The target is a PqqD family protein of the HPr-rel-A system, from an unclassified Flavobacterium. Its binding site combines an exposed strand edge with the neighboring helices, and the binder is a nanobody.

Target sequence: MKLNRSLAISDNGFIFNPNTGDSFSVNDLGLSILQKIREGNSKKDIVAALCADYNAEKSVIEKDMDEFLKVIRTHQLIEFNDEA

Starting nanobody: QVQLVETGGGLVQPGGSLKLSCAASGSIFRDSEVGWYRQAPGKQRELVATMDRDGNTYSEDSVKGRFTISRDNAKNTVYLQMNSLKPEDTAVYYCNALAEERVGFQYWGQGTQVTVSS

Predicted starting complex, target first:
């Protein structure tokens, strides 16, 4: 997966998608996840980093991550490559 | 796809009333904190009113008693009833919804113009 290249993402978490005209915002956790996606990290690597940073159970982080990815995919903020 | 669309703005005389609507293309409002904000020319966007997921409401002092936020979950729509309108209420009005609390994910509409003028 990768971020849509067209997004305008500010350091305070404001997000504009010029392809749809939609505006969103996220908190610091959401911004951190989006930045890790932009850096090319896999879902697995992002989950591992969040577990370490928040000292939280993997299953909890995976559920929260899946819910977030569903929302941002719906709004064309990320692109999924076809999987092998 | 979730989109927020504000309607109901327009030109109204001081003392008049308007009812704004904000429709979502999904069921996002059922479990979300929702809000109305406004932005006057040359000013920053400011909070007007909110309703949490339990139905508790909050309004800024400048509009308290004049503006009422409400929600119809069956229609997936949020309203702002504006009474006793003043020229100072002139602004673009935006609705928003907090869709994912853990990451603070909020949707914003494109706004509807309200003009209060003689």

Numbering is sequential along each chain, without an antibody scheme. At the start, binder V103, Q106 and W108 form backbone hydrogen bonds with target N27, S25 and S23. Binder F105 lies in a largely hydrophobic patch around target F24, V26 and V71, while binder R102 forms a salt bridge with target D64. All structures and outcomes here are computed predictions, not laboratory measurements.

## Mutant 1

Problem: How does V103L/G104V/F105M, in the nanobody's CDR3 loop, compare with the start?

Solution: It is predicted to be severely damaging. Binder V103 rested against target L29, G30 and F68, and binder F105 filled the hydrophobic patch. The mutant has no reliable placement on the target, and the responsibility cannot be divided among its changes.

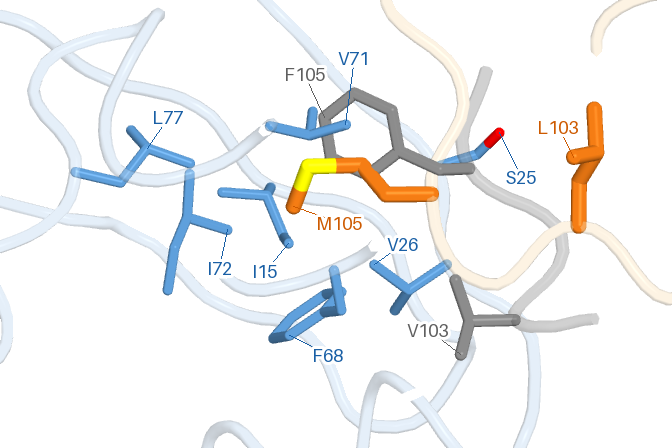
F105M and V103L near target V26, F68 and V71, with old side chains gray, new ones orange and target residues blue. Dashes in these pictures mark polar contacts in a single prediction; a bond that most other predictions lack is treated as absent in the text.

## Mutant 2

Problem: What does V103A alone do to the starting design?

Solution: The change is predicted to be advantageous and is carried forward. Alanine gives up target L29 and G30 but keeps the backbone pairing with target N27 and the contact with F68. Binder F105 now reaches target F68 too, suggesting that a smaller neighbor lets it settle closer.

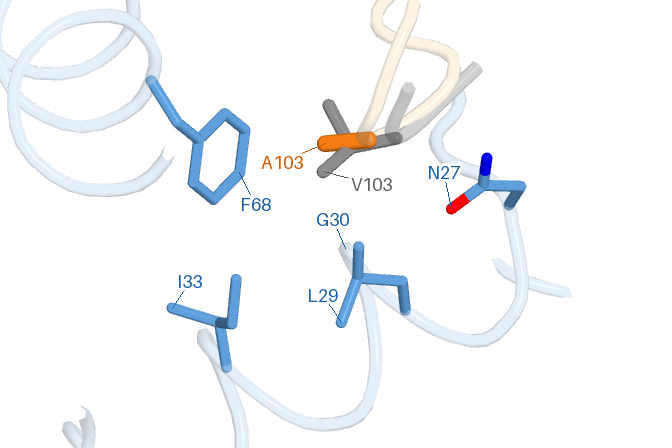
V103A beside target N27, L29, G30 and F68.

## Mutant 3

Problem: What happens when CDR3 receives E100H?

Solution: It is predicted to be tolerated, with no clear gain, and is set aside. Glutamate lay against target F68 and V71. Histidine hydrogen-bonds to target D64 and touches E67 and F68, so the new polar contacts may only offset the loss of target V71.

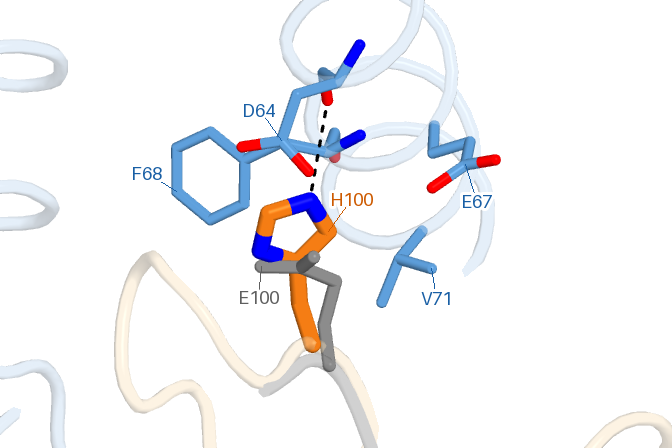
E100H with target D64, E67, F68 and V71.

## Mutant 4

Problem: How does the aromatic set E100Y/R102F/F105W fare?

Solution: The prediction is strongly damaging, with no dependable binding mode. Phenylalanine cannot reproduce the arginine's salt bridge to target D64, and tryptophan may crowd the hydrophobic patch, but neither effect is isolated.

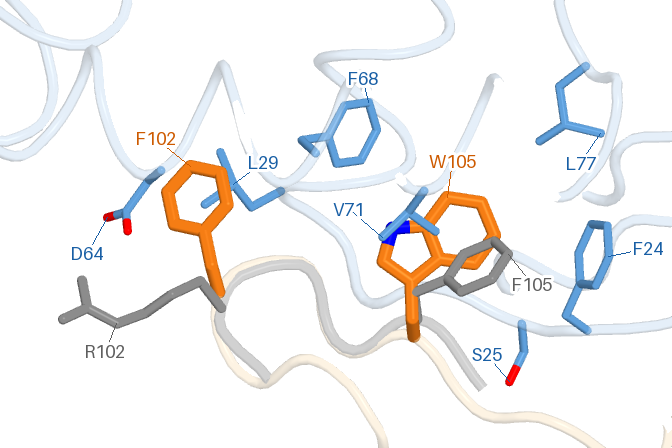
F105W and R102F among target F24, D64, F68 and V71.

## Mutant 5

Problem: What follows from A103R/G104L/Q106I/Y107H?

Solution: These changes are predicted to be very damaging. The replaced stretch ran along target S25 to N27, with binder Y107 against target F24 and H75. No convincing complex remains, perhaps because the new side chains disturb that close backbone pairing.

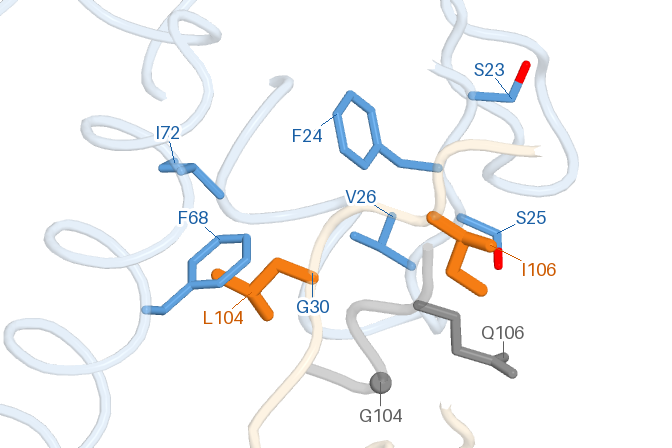
G104L and Q106I laid onto the earlier design's pose, near target F24, S25 and V26.

## Mutant 6

Problem: How does the loop respond to E100P/R102F/G104S/Y107R?

Solution: A heavily damaging effect is predicted, and the nanobody's position becomes uncertain. The mutant removes both the charge paired with target D64 and the ring lying on target F24. Adding proline while removing glycine may also reshape the loop.

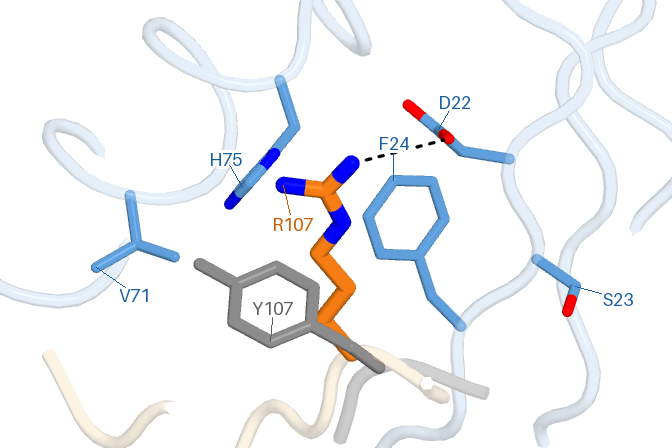
Y107R near target D22, F24 and H75.

## Mutant 7

Problem: What is the effect of A99L/R102K/A103V/Y107N?

Solution: The set is predicted to be severely damaging, leaving no trustworthy contacts to inspect. Lysine keeps the positive charge, and valine restores the starting residue. Losing the tyrosine's contacts with target F24 and H75 is therefore a plausible cause, though untested alone.

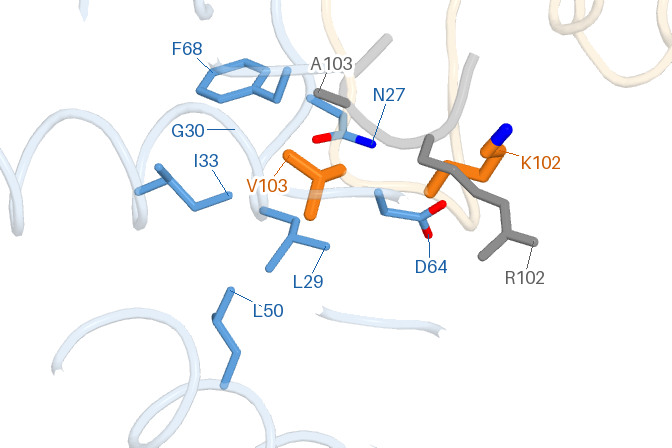
A103V and R102K near target N27, L29, D64 and F68.

## Mutant 8

Problem: Where does A103V/G104D/F105S lead?

Solution: It is predicted to be highly damaging, and no well-defined complex emerges. Serine probably cannot cover the hydrophobic surface that binder F105 buried, but the aspartate replacing glycine could matter as much.

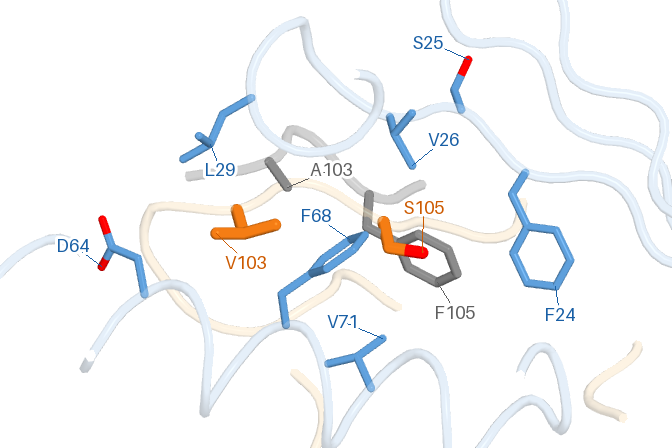
F105S and A103V with target F24, V26, F68 and V71.

## Mutant 9

Problem: What about D31S/E100H/R102S/F105L, spanning CDR1 and CDR3?

Solution: The combination is predicted to be tolerated, so the best design so far stands. Binder H100 and S102 both hydrogen-bond to target D64, possibly compensating for the lost salt bridge. Leucine retains target F24, V26, F68 and V71 but loses I72, H75 and L77. Binder position 31 makes no lasting contact in either form.

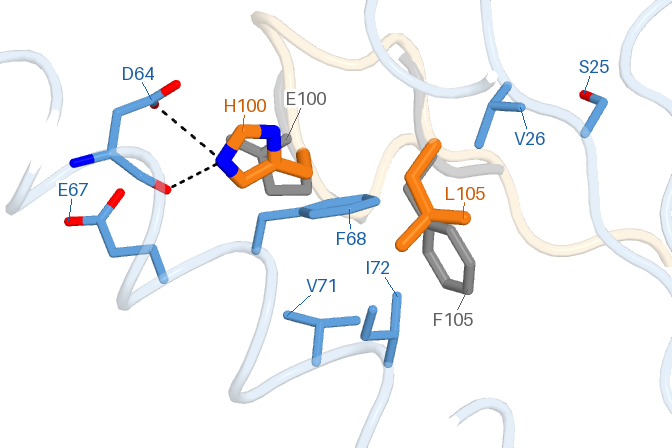
F105L and E100H beside target V26, D64, E67 and F68.

## Mutant 10

Problem: How does F105V compare with the best design so far?

Solution: Valine is predicted to be damaging. Of the broad patch under the phenylalanine, it reaches only target F68 and V71. Unlike leucine, it seems too short to bridge from that helix to target F24 and V26.

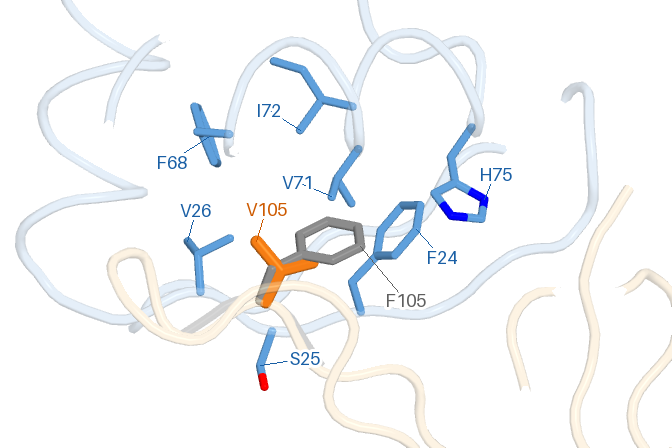
F105V amid target F24, V26, F68 and V71.

## Mutant 11

Problem: What does G104V do by itself?

Solution: This single change is predicted to be severely damaging. Glycine only grazed target S25, V26 and N27, yet with valine the nanobody has no reliable placement. The loop may need backbone angles or a close approach that glycine allows. This change could have sufficed to undo mutant 1.

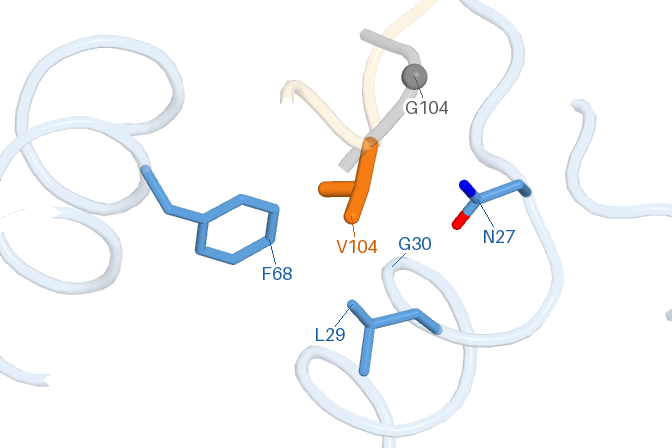
G104V near target N27, L29, G30 and F68.

## Mutant 12

Problem: What about G104L, which branches farther from the backbone?

Solution: It too is predicted to be strongly damaging. Glycine's light contact again gives way to an uncertain complex, so valine's particular branching is unlikely to be the whole explanation.

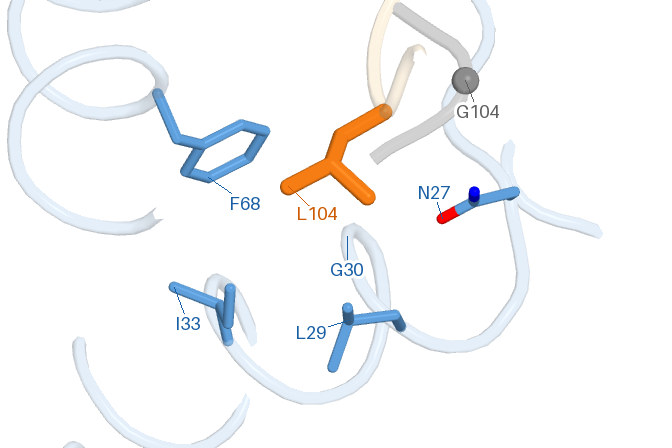
G104L near target N27, G30, I33 and F68.

## Mutant 13

Problem: How does Q106R, late in CDR3, affect the design?

Solution: Arginine is predicted to be advantageous and joins V103A in the best design so far. The backbone bond to target S25 persists, and binder W108 gains contact with that serine. Positive charge may suit this rather acidic site, but no new salt bridge appears, and the contacts explain little of the gain.

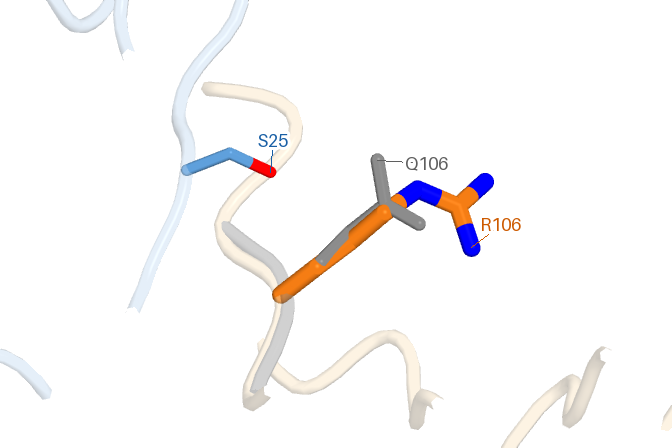
Q106R beside target S25.

## Mutant 14

Problem: With binder R106 in place, what does A99L/E100H/R102S/F105L do?

Solution: The set is predicted to be advantageous, and all its changes are kept. Binder A99 scarcely reached target V71, whereas leucine rests on target V71 and H75. Binder H100, S102 and L105 repeat their contacts from mutant 9. Binder Y107 shifts its hydrogen bond from target H75 to D22, and binder W108 loses contact with target F14.

The added hydrophobic contact from A99L may help. However, mutant 9 also differed at binder positions 31 and 106, so no single change earns the credit.

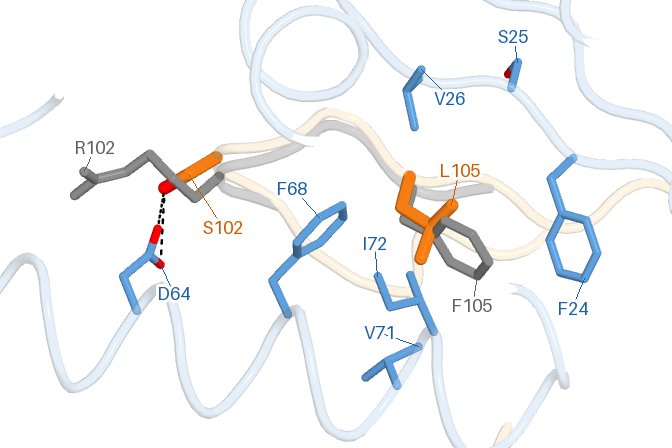
F105L and R102S with target F24, V26, D64 and F68.

## Mutant 15

Problem: How does G104W fare in this revised loop?

Solution: The prediction is damaging, though less drastically than for valine or leucine. The complex holds, with tryptophan leaning on target N27, which glycine only brushed. Since the largest replacement does least harm, albeit in a different loop sequence, lost backbone freedom seems a better explanation than bulk alone.

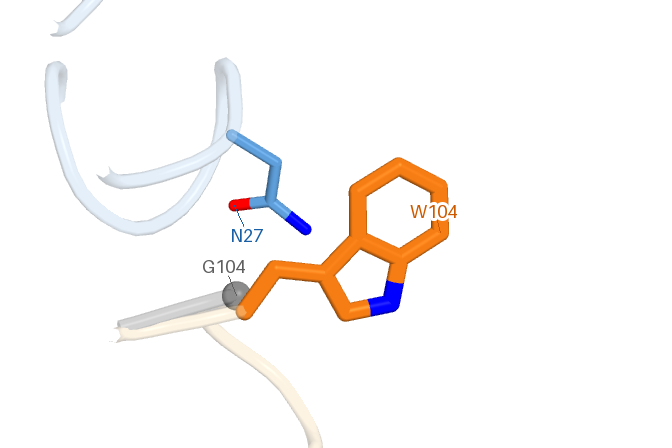
G104W next to target N27.

## Mutant 16

Problem: What comes of I28L/D31A/V34L in CDR1?

Solution: Together they are predicted to be advantageous and are carried forward. None of the old residues touched the target consistently, and among the new ones only binder L28 skims target H75. The contacts do not explain the gain, though indirect support of CDR3 is possible.

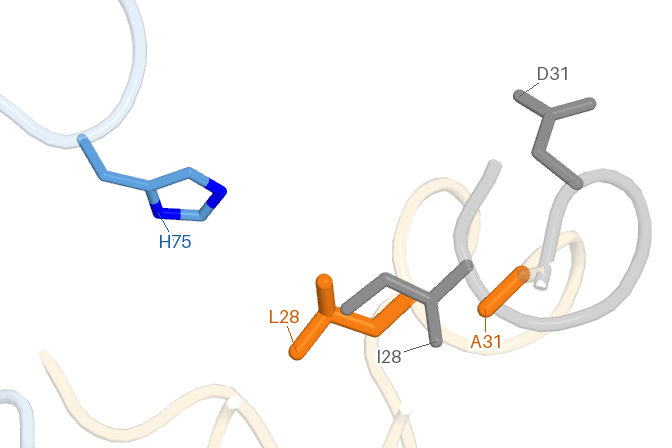
I28L and D31A with target H75.

## Mutant 17

Problem: What does N56G do in CDR2?

Solution: It is predicted to be tolerated but neutral, and is not adopted. Neither asparagine nor glycine makes a persistent target contact here, which fits the lack of effect.

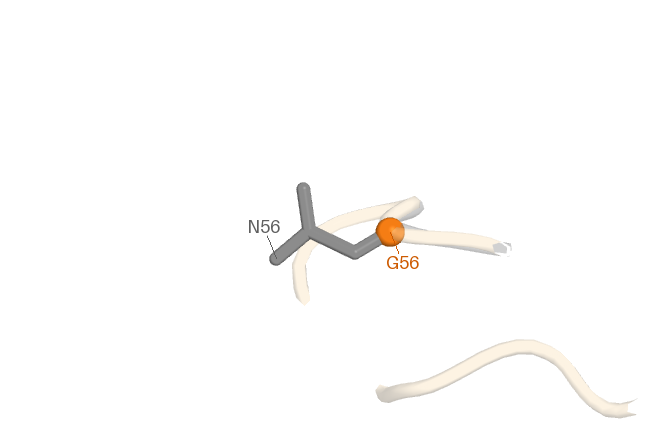
N56G, with no target residue close enough to be drawn.

## What the predictions favor

The best design overall is mutant 16, predicted to be far better than the start and modelled with a confident interface. It carries I28L/D31A/V34L/A99L/E100H/R102S/V103A/F105L/Q106R.

Final nanobody: QVQLVETGGGLVQPGGSLKLSCAASGSLFRASELGWYRQAPGKQRELVATMDRDGNTYSEDSVKGRFTISRDNAKNTVYLQMNSLKPEDTAVYYCNALLHESAGLRYWGQGTQVTVSS

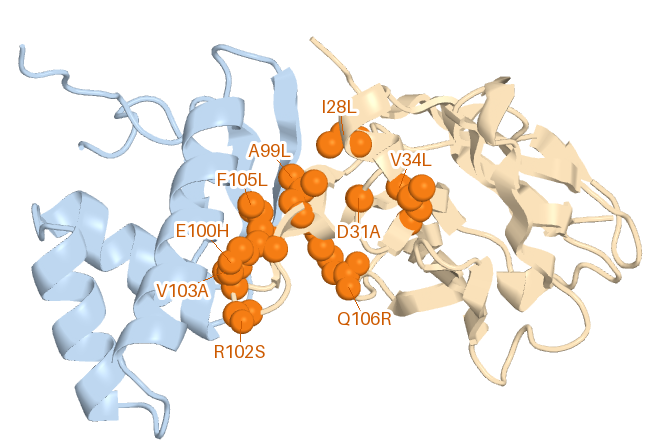
The final complex, with the target pale blue, the binder pale orange and side chains that differ from the start as orange spheres.

The predictions favor a binder whose backbone runs along target S23, S25 and N27, here through binder W108, R106 and A103. Side chains matter even along this backbone pairing: alanine is preferred to valine at binder position 103, and arginine to glutamine at 106. Glycine is preferred at 104 over every replacement tried alone.

Binder position 105 needs a hydrophobic side chain long enough to span target F24, V26, F68 and V71, as phenylalanine and leucine do. Binder L99, Y107 and W108 add cover around target F24. Target D64 can be met either by arginine at binder position 102 or by hydrogen bonds from binder H100 and S102 together.

The predictions argue most clearly against replacing binder G104 or shortening binder position 105 to valine. Bulky residues at binder position 103, phenylalanine at 102 and replacements of Y107 also warrant caution, although they appear only in damaging combinations and their individual effects remain unknown.